# Shaping a minibinder for a CBS domain protein

Our target was a CBS domain-containing protein from Gammaproteobacteria. Its site was a mostly helical surface, with a hydrophobic middle and a rim of polar and charged side chains.

Here is the target: MLVSDYMSSTPITVQQEDNYDLAFEIMEKKNMHHLPVVDNENQVVGIVTRRDLQLAARYFKEAPVEIAEVMHTPVYTTNANTPLASAAKQMNDNRIGCLPVIGDDKIVAGMLTETDLIRALSDLLDS

And here is the starting minibinder, 65 residues long: DDEKELIKRIRKIERIFKKVMKKAKQLSPKMRKEFEPLIEFLMRRYEENREELAEIKKEEEEDSQ

Modelled complex:
């Protein structure tokens, strides 16, 4: 099993200079829990989570706070051709719930999440 | 809300662990090698989600006093 077999392709991203409200709106509308944060060259610079945005909303309300101020760094990434077991080990070792998937140019190509690993495990058991 | 979401995550992981326990003896050694890192990740997430849920419930008890 490879990361590409289970990842979500063409992920929705946000820019680090965007207001955190934008990320919160996207997560609510799309029922998402994590968003990769990119720079103006589409390279991954961080991760924002729904929990972090919920906390930010309580303290800052509608203040113009940039995503860069609330995102997690450093960000760990993986590649589409990485074995899924290796990506799962990376997620476990670093205590993270998702991995942005990048190409050779470090441009985001997808996301691998806890839900994807559950689905992979279920498929493995049914085979 | 946060509590309901944590409960959903915990239950998802519990369901897959029940399947693992039923089918574990049927897996080849190669499949077990791919399988084990996924299980280890989910075990850690399960523990983390249960700990967070307990903290939320403890805060609810303190707020109601």
């Amino acid at each position: 099993m490879l990361v590409s077999d289970y990842m979500s392709s063409t992920p929705i991203t946000v820019q680090q200079e965007d207001n955190y409200d934008l990320a919160f709106e996207i997560m609510e509308k799309k029922n998402m829990h994590h968003l990769p944060v990119v720079d103006n060259e589409n390279q991954v610079v961080g991760i924002v989570t729904r929990r972090d945005l919920q906390l930010a909303a309580r303290y800052f309300k509608e203040a113009p706070v940039e995503i860069a101020e609330v995102m997690h760094t450093p960000v760990y990434t993986t590649n589409a051709n990485t074995p899924l077991a290796s990506a799962a080990k990376q997620m476990n070792d670093n205590r993270i719930g998702c991995l942005p998937v990048i190409g050779d140019d470090k441009i985001v190509a997808g996301m691998l999440t806890e839900t994807d690993l559950i689905r992979a495990l279920s498929d493995l058991l049914d085979s | 809300d946060d509590e309901k979401e944590l409960i959903k995550r915990i239950r998802k992981i519990e369901r897959i662990f029940k399947k693992v326990m039923k089918k574990a003896k049927q897996l080849s050694p190669k499949m077990r090698k791919e399988f084990e890192p996924l299980i280890e990740f989910l075990m850690r997430r399960y523990e983390e989600n249960r700990e967070e849920l307990a903290e939320i419930k403890k805060e609810e008890e303190e707020d109601s006093q």

Every structure and outcome here reflects a computational prediction of the interface, not a laboratory measurement.

At the start, the binder's first helix laid Ile16 against the target's Leu121, Ser122 and Leu125. Its second set Phe41 among the target's Met91, Asn92, Glu114 and Leu117. A script made each candidate by mutating the best binder so far, which I'll call the incumbent.

## Lys12Tyr and Glu48Asp

With tyrosine in place of Lys12 and aspartate in place of Glu48, the binder was predicted to underperform the incumbent. Tyrosine still rested on the target's Ile118, but aspartate, one carbon shorter than glutamate, lost the salt bridge to the target's Arg95. That shorter reach may have mattered.

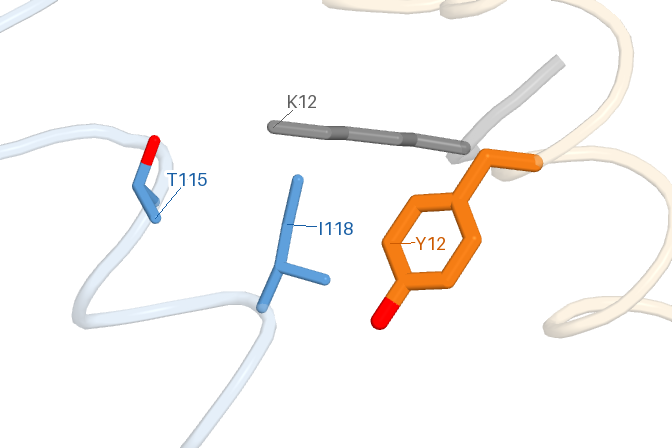
Tyrosine (orange) in place of Lys12 (gray), with target Thr115 and Ile118 (blue). In every panel, a dashed line is a polar contact in that particular model; the discussion ignores those that don't recur across predictions.

## Lys23Gly and Pro37Lys

Had the binder taken on glycine in place of Lys23 and lysine in place of Pro37, the expected result would have been a loss of binding. The new lysine reached the target's Lys89. Glycine, however, surrendered a hydrogen bond to the target's Leu125 backbone and a salt bridge to its Asp126, and may also have loosened the first helix.

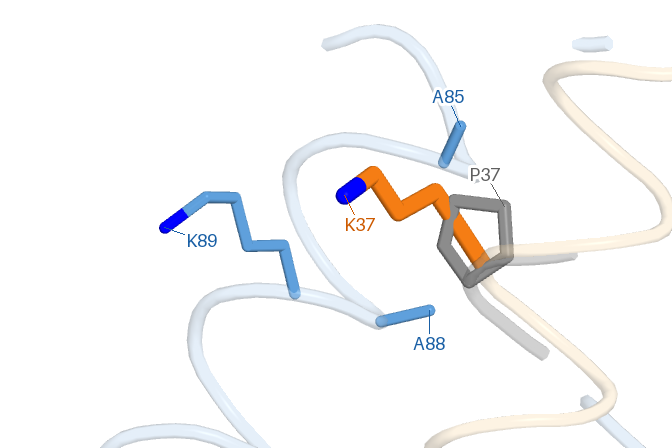
Lysine in place of Pro37, with target Ala85, Ala88 and Lys89.

## Phe41Tyr and Arg45Ala

With tyrosine in place of Phe41 and alanine in place of Arg45, the modelled binder held the target about as firmly, and the incumbent stayed. The new ring kept the same neighbours, while alanine gave up a salt bridge to the target's Glu114. That bridge was perhaps dispensable, unless tyrosine compensated.

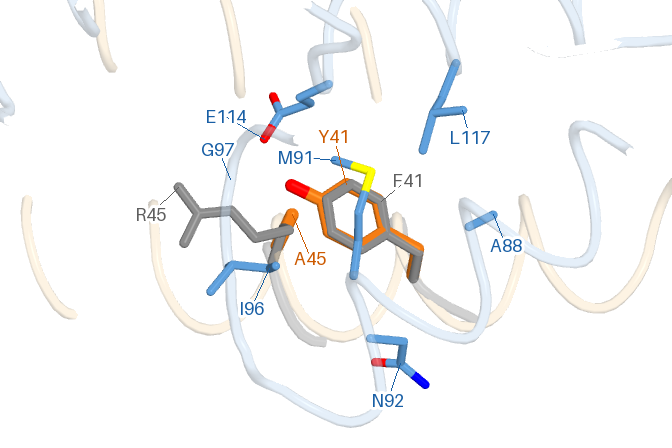
Tyrosine in place of Phe41 and alanine in place of Arg45, with target Met91, Asn92, Glu114 and Leu117.

## Ile13Val and Ile16Gln

The predicted effect of valine in place of Ile13 and glutamine in place of Ile16 was much weaker binding. Position 13 hardly met the target either way. Glutamine left the target's Leu121, Ser122 and Leu125 for its Ile118, suggesting that a polar amide suited this greasy patch poorly.

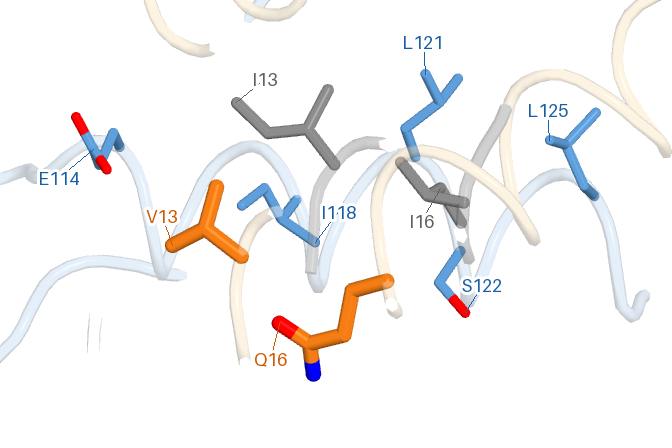
Glutamine in place of Ile16 and valine in place of Ile13, with target Ile118, Leu121 and Leu125.

## Lys23Arg and Arg44Met

With arginine in place of Lys23 and methionine in place of Arg44, the binder was predicted to outbind the incumbent, and both mutations were carried forward. Arg23 preserved the hydrogen bond to the target's Leu125 backbone. On the second helix, methionine lost a hydrogen bond to the target's Asn92 but lay against its Arg95 without bringing a positive charge, plausibly relieving repulsion.

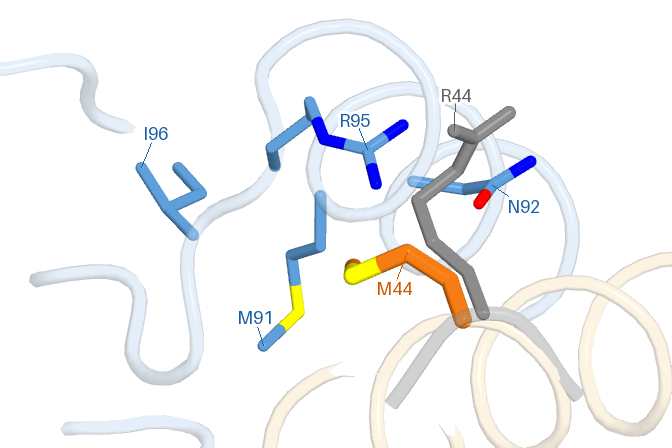
Methionine in place of Arg44, with target Asn92 and Arg95.

## Phe35His and Ile39Val

Taking on histidine in place of Phe35 and valine in place of Ile39 meant a computed loss of binding. Phenylalanine had spanned the target's Leu121, Leu124 and Leu125; the more polar histidine kept only Leu121, which valine also still touched. Together they may have fitted these leucines less well.

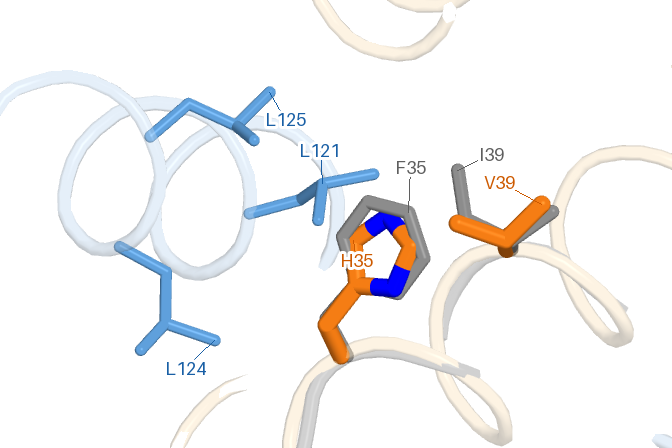
Histidine in place of Phe35 and valine in place of Ile39, with target Leu121, Leu124 and Leu125.

## Glu5Lys and Ile16Phe

With lysine in place of Glu5 and phenylalanine in place of Ile16, the modelled binder held the target less firmly. Lysine let go of the target's His33. The ring added contact with the target's Ile118, but the binder's Ile39 and Leu42 lost their packing, as though the extra bulk had displaced the second helix.

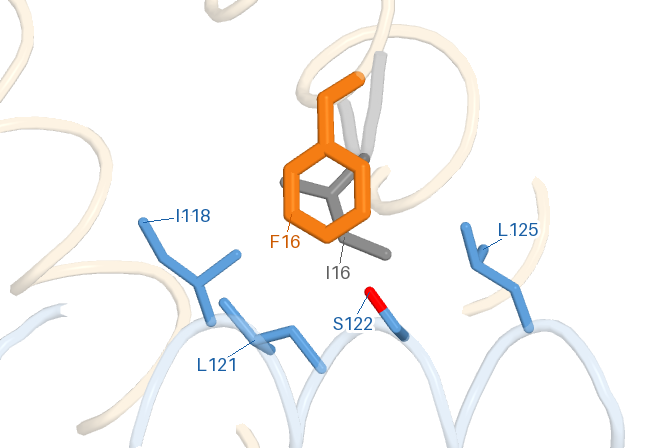
Phenylalanine in place of Ile16, with target Ile118, Leu121, Ser122 and Leu125.

## Glu5Asp and Phe41Trp

The expected effect of aspartate in place of Glu5 and tryptophan in place of Phe41 was far weaker binding. Aspartate lost touch with the target's His33. Tryptophan gained a hydrogen bond to the target's Ile96 backbone, yet the binder's Ile16, Val20 and Leu38 each lost a contact. Perhaps the larger ring disturbed the fit elsewhere.

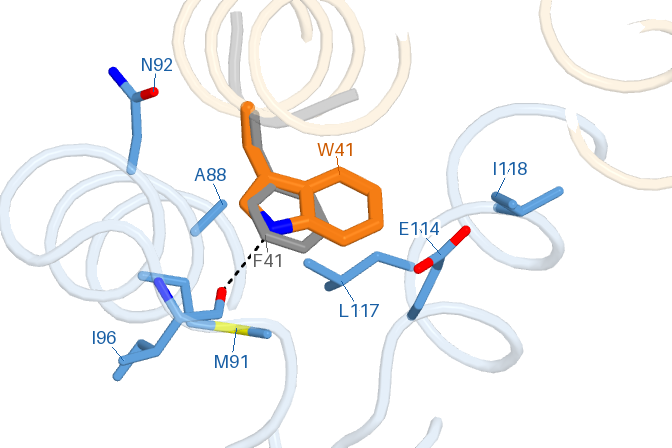
Tryptophan in place of Phe41, with target Met91, Ile96, Leu117 and Ile118.

## Glu5Pro and Glu34Arg

With proline in place of Glu5 and arginine in place of Glu34, predicted binding fell far below the incumbent's. Glu5 had leaned on the target's His33, and Glu34 had grazed its Met1 and Leu124. This candidate could not be placed reliably, so contacts offered no explanation, though proline may have disrupted the first helix.

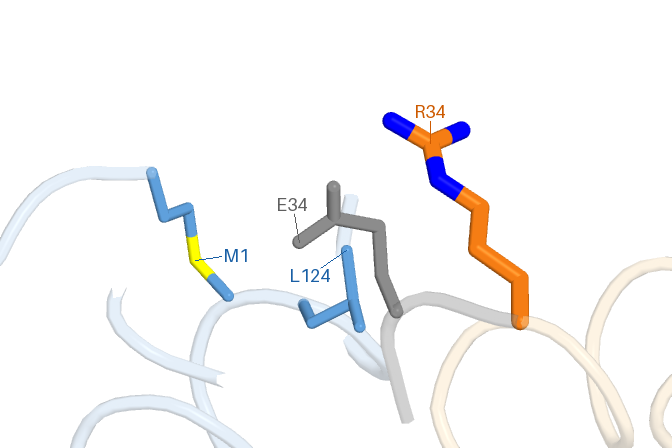
Arginine in place of Glu34, with target Met1 and Leu124.

## Asp2Tyr and Arg45Tyr

Taking on tyrosine in place of both Asp2 and Arg45 brought a predicted improvement in binding, and gave us a new incumbent. Position 2 traded a hydrogen bond to the target's Gln54 for packing against its Arg51. Tyr45 still covered the target's Gly97 and Glu114, while the binder's Arg9 took over the salt bridge to that glutamate, possibly a better division of labour.

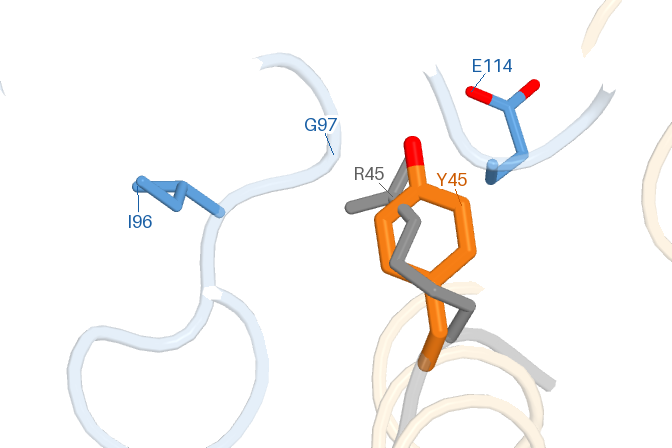
Tyrosine in place of Arg45, with target Ile96, Gly97 and Glu114.

## Arg9His and Ile39Met

With histidine in place of Arg9 and methionine in place of Ile39, the modelled grip was less firm. Histidine, shorter and mostly uncharged, lost the salt bridge to the target's Glu114, a plausible cost. Position 39 only brushed the target's Leu121, before and after.

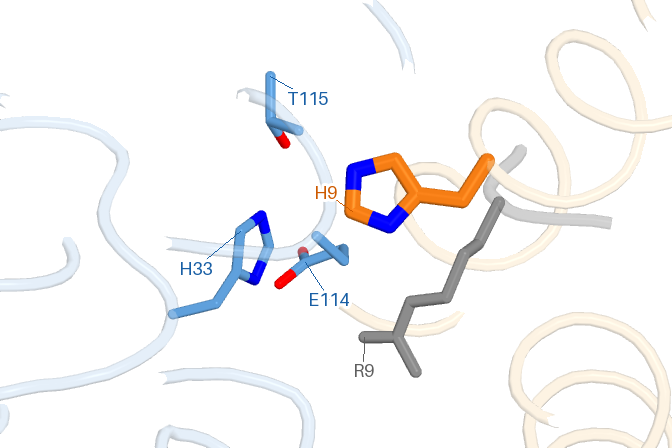
Histidine in place of Arg9, with target His33, Glu114 and Thr115.

## Glu5Arg and Tyr45Phe

The computed effect of arginine in place of Glu5 and phenylalanine in place of Tyr45 was weaker binding. Arginine exchanged a hydrogen bond to the target's His33 for a salt bridge to its Glu28, but approached its like-charged Arg50. Phenylalanine, lacking the hydroxyl, lost contact with the target's Gly97. Either could have contributed.

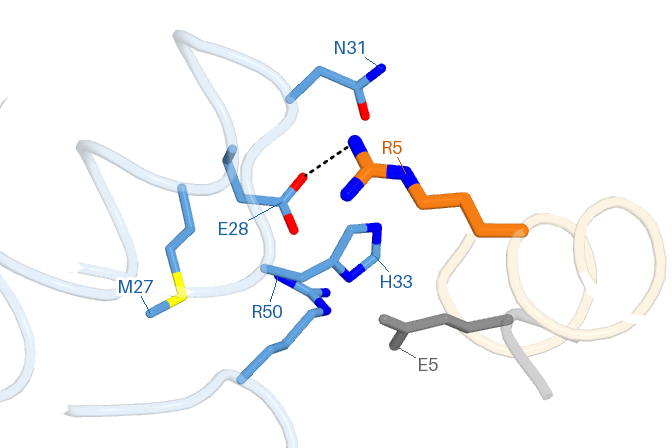
Arginine in place of Glu5, with target Glu28, His33 and Arg50.

## Phe35Ala and Leu38Ile

With alanine in place of Phe35 and isoleucine in place of Leu38, the binder was predicted to outbind the incumbent, and replaced it. Alanine largely withdrew from the target's leucines, while position 38 kept the target's Leu121 and shifted from its Ala120 to its Leu117. The pair may have seated the second helix better, though the contacts alone didn't explain the gain.

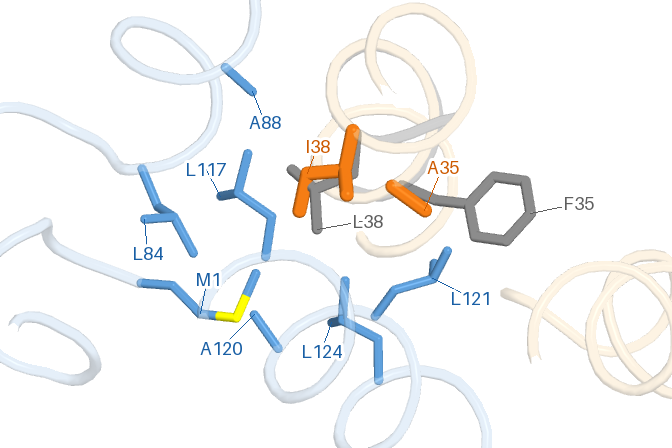
Isoleucine in place of Leu38 and alanine in place of Phe35, with target Leu117, Ala120, Leu121 and Leu124.

## Tyr2Glu and Glu47Gly

Had the binder adopted glutamate in place of Tyr2 and glycine in place of Glu47, predicted binding would have hardly changed. Glu2 formed a salt bridge with the target's Arg51, perhaps offset by the binder's Glu5 losing its hydrogen bond. Position 47 made no lasting contact either way.

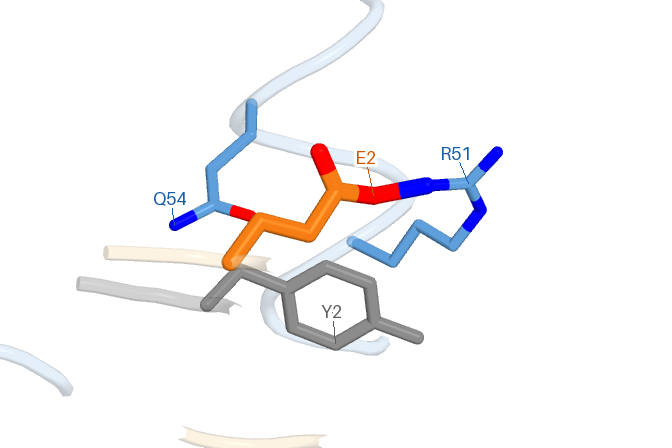
Glutamate in place of Tyr2, with target Arg51 and Gln54.

## Val20Ala and Met31His

With alanine in place of Val20 and histidine in place of Met31, the modelled binder held on about as firmly, and neither was kept. Position 20 moved from the target's Leu121 to its Leu125. Histidine stayed against the target's Leu124 and added a hydrogen bond to its Ser127, with no evident net benefit.

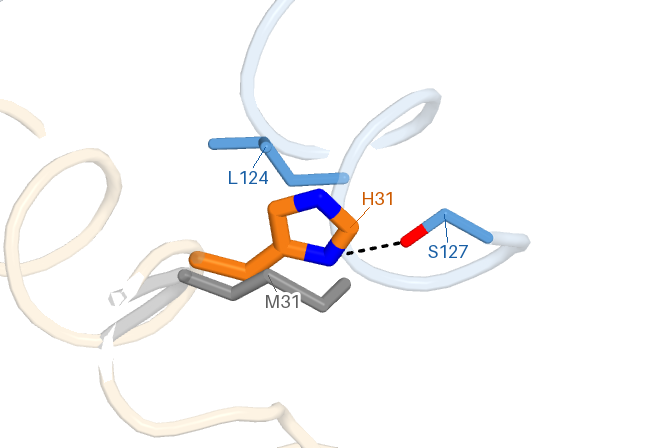
Histidine in place of Met31, with target Leu124 and Ser127.

## Lys19Phe and Ala35Leu

The expected effect of phenylalanine in place of Lys19 and leucine in place of Ala35 was that binding weakened. Leucine added packing against the target's Leu121 and Leu124. But phenylalanine could not reproduce lysine's hydrogen bond to the target's Ser122 or salt bridge to its Asp126, which may have been worth more.

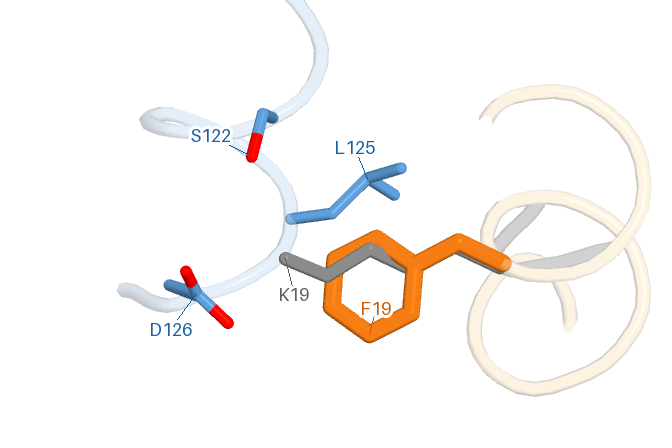
Phenylalanine in place of Lys19, with target Ser122, Leu125 and Asp126.

## Tyr2Glu and Glu48Gln

With glutamate in place of Tyr2 and glutamine in place of Glu48, the binder was predicted to roughly match the incumbent, which stayed. Glu2 again paired with the target's Arg51. Glutamine replaced the salt bridge to the target's Arg95 with a hydrogen bond to its backbone. Recalling the shorter aspartate, we might suspect that reach mattered more than charge.

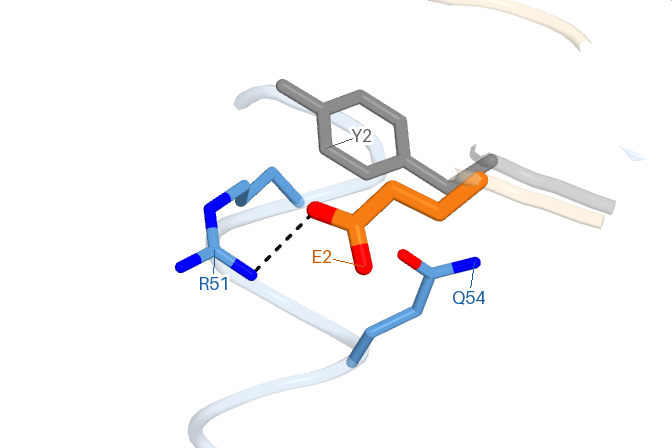
Glutamate in place of Tyr2, with target Arg51 and Gln54.

## Ala24Leu and Glu52Leu

Had the binder taken on leucine in place of both Ala24 and Glu52, the computed result would have been essentially unchanged binding. Position 24 still only skimmed the target's Leu125, and position 52 lost a faint contact with its Arg51. Both seemed too peripheral to matter much.

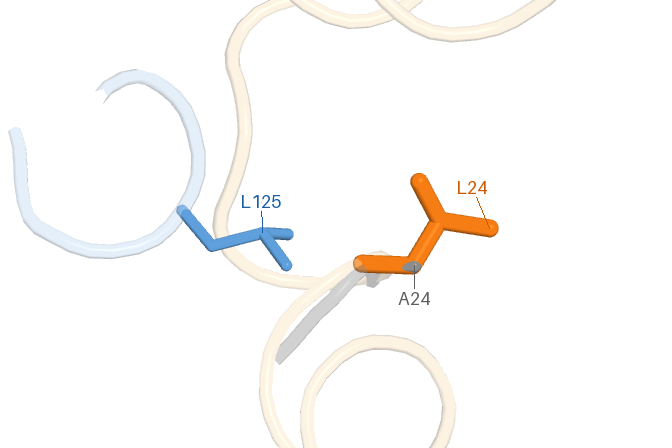
Leucine in place of Ala24, with target Leu125.

## Ala24Leu and Pro37Thr

Leucine in place of Ala24 and threonine in place of Pro37 left predicted binding neither clearly stronger nor weaker, so the incumbent stood. Leucine again merely grazed the target's Leu125. Threonine kept the target's Ala85 and reached its Lys89, apparently to little effect.

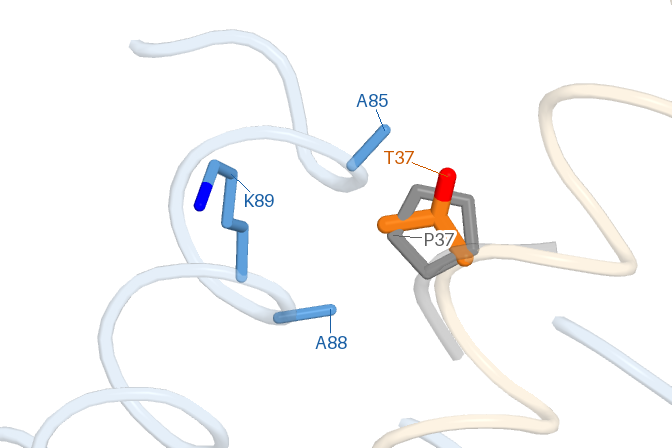
Threonine in place of Pro37, with target Ala85, Ala88 and Lys89.

## The mutations carried forward

The best design carried Tyr2, Arg23, Ala35, Ile38, Met44 and Tyr45. It was predicted to bind far better than the start, with a confidently modelled interface.

Here is its sequence: DYEKELIKRIRKIERIFKKVMKRAKQLSPKMRKEAEPIIEFLMMYYEENREELAEIKKEEEEDSQ

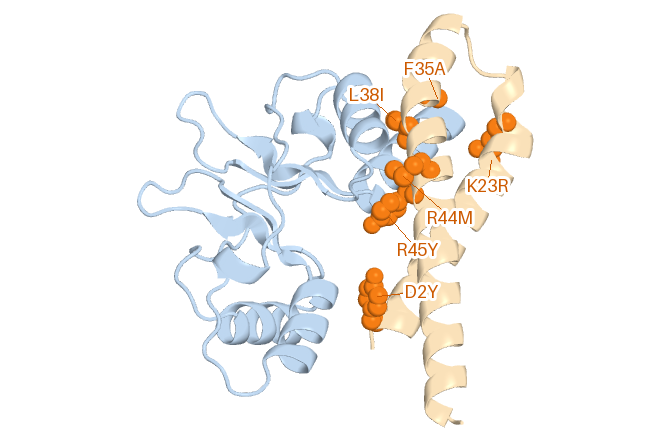
The final complex, with the target pale blue, the binder pale orange and the mutated side chains as orange spheres.

So what did this target want? The mutations came in pairs, so lessons about single positions are inferences. The predictions favored a hydrophobic centre: branched side chains at binder positions 16 and 38, against the target's Leu117, Ile118 and Leu121, and a phenylalanine-sized ring at 41. Alanine sufficed at 35 when paired with isoleucine at 38.

Around that centre, they favored uncharged methionine at binder position 44 and a long polar side chain at 48, both beside the target's Arg95. The target's Glu114 was well served by tyrosine at 45 with arginine at 9, its Asp126 by positive side chains at 19 and 23, and its His33 by glutamate at 5.

They argued against candidates with glutamine or phenylalanine at binder position 16, tryptophan at 41, any of the replacements tried at 5, or lost charges at 9, 19 and 23. Added bulk or a new hydrogen bond often brought no predicted gain when contacts elsewhere slipped away.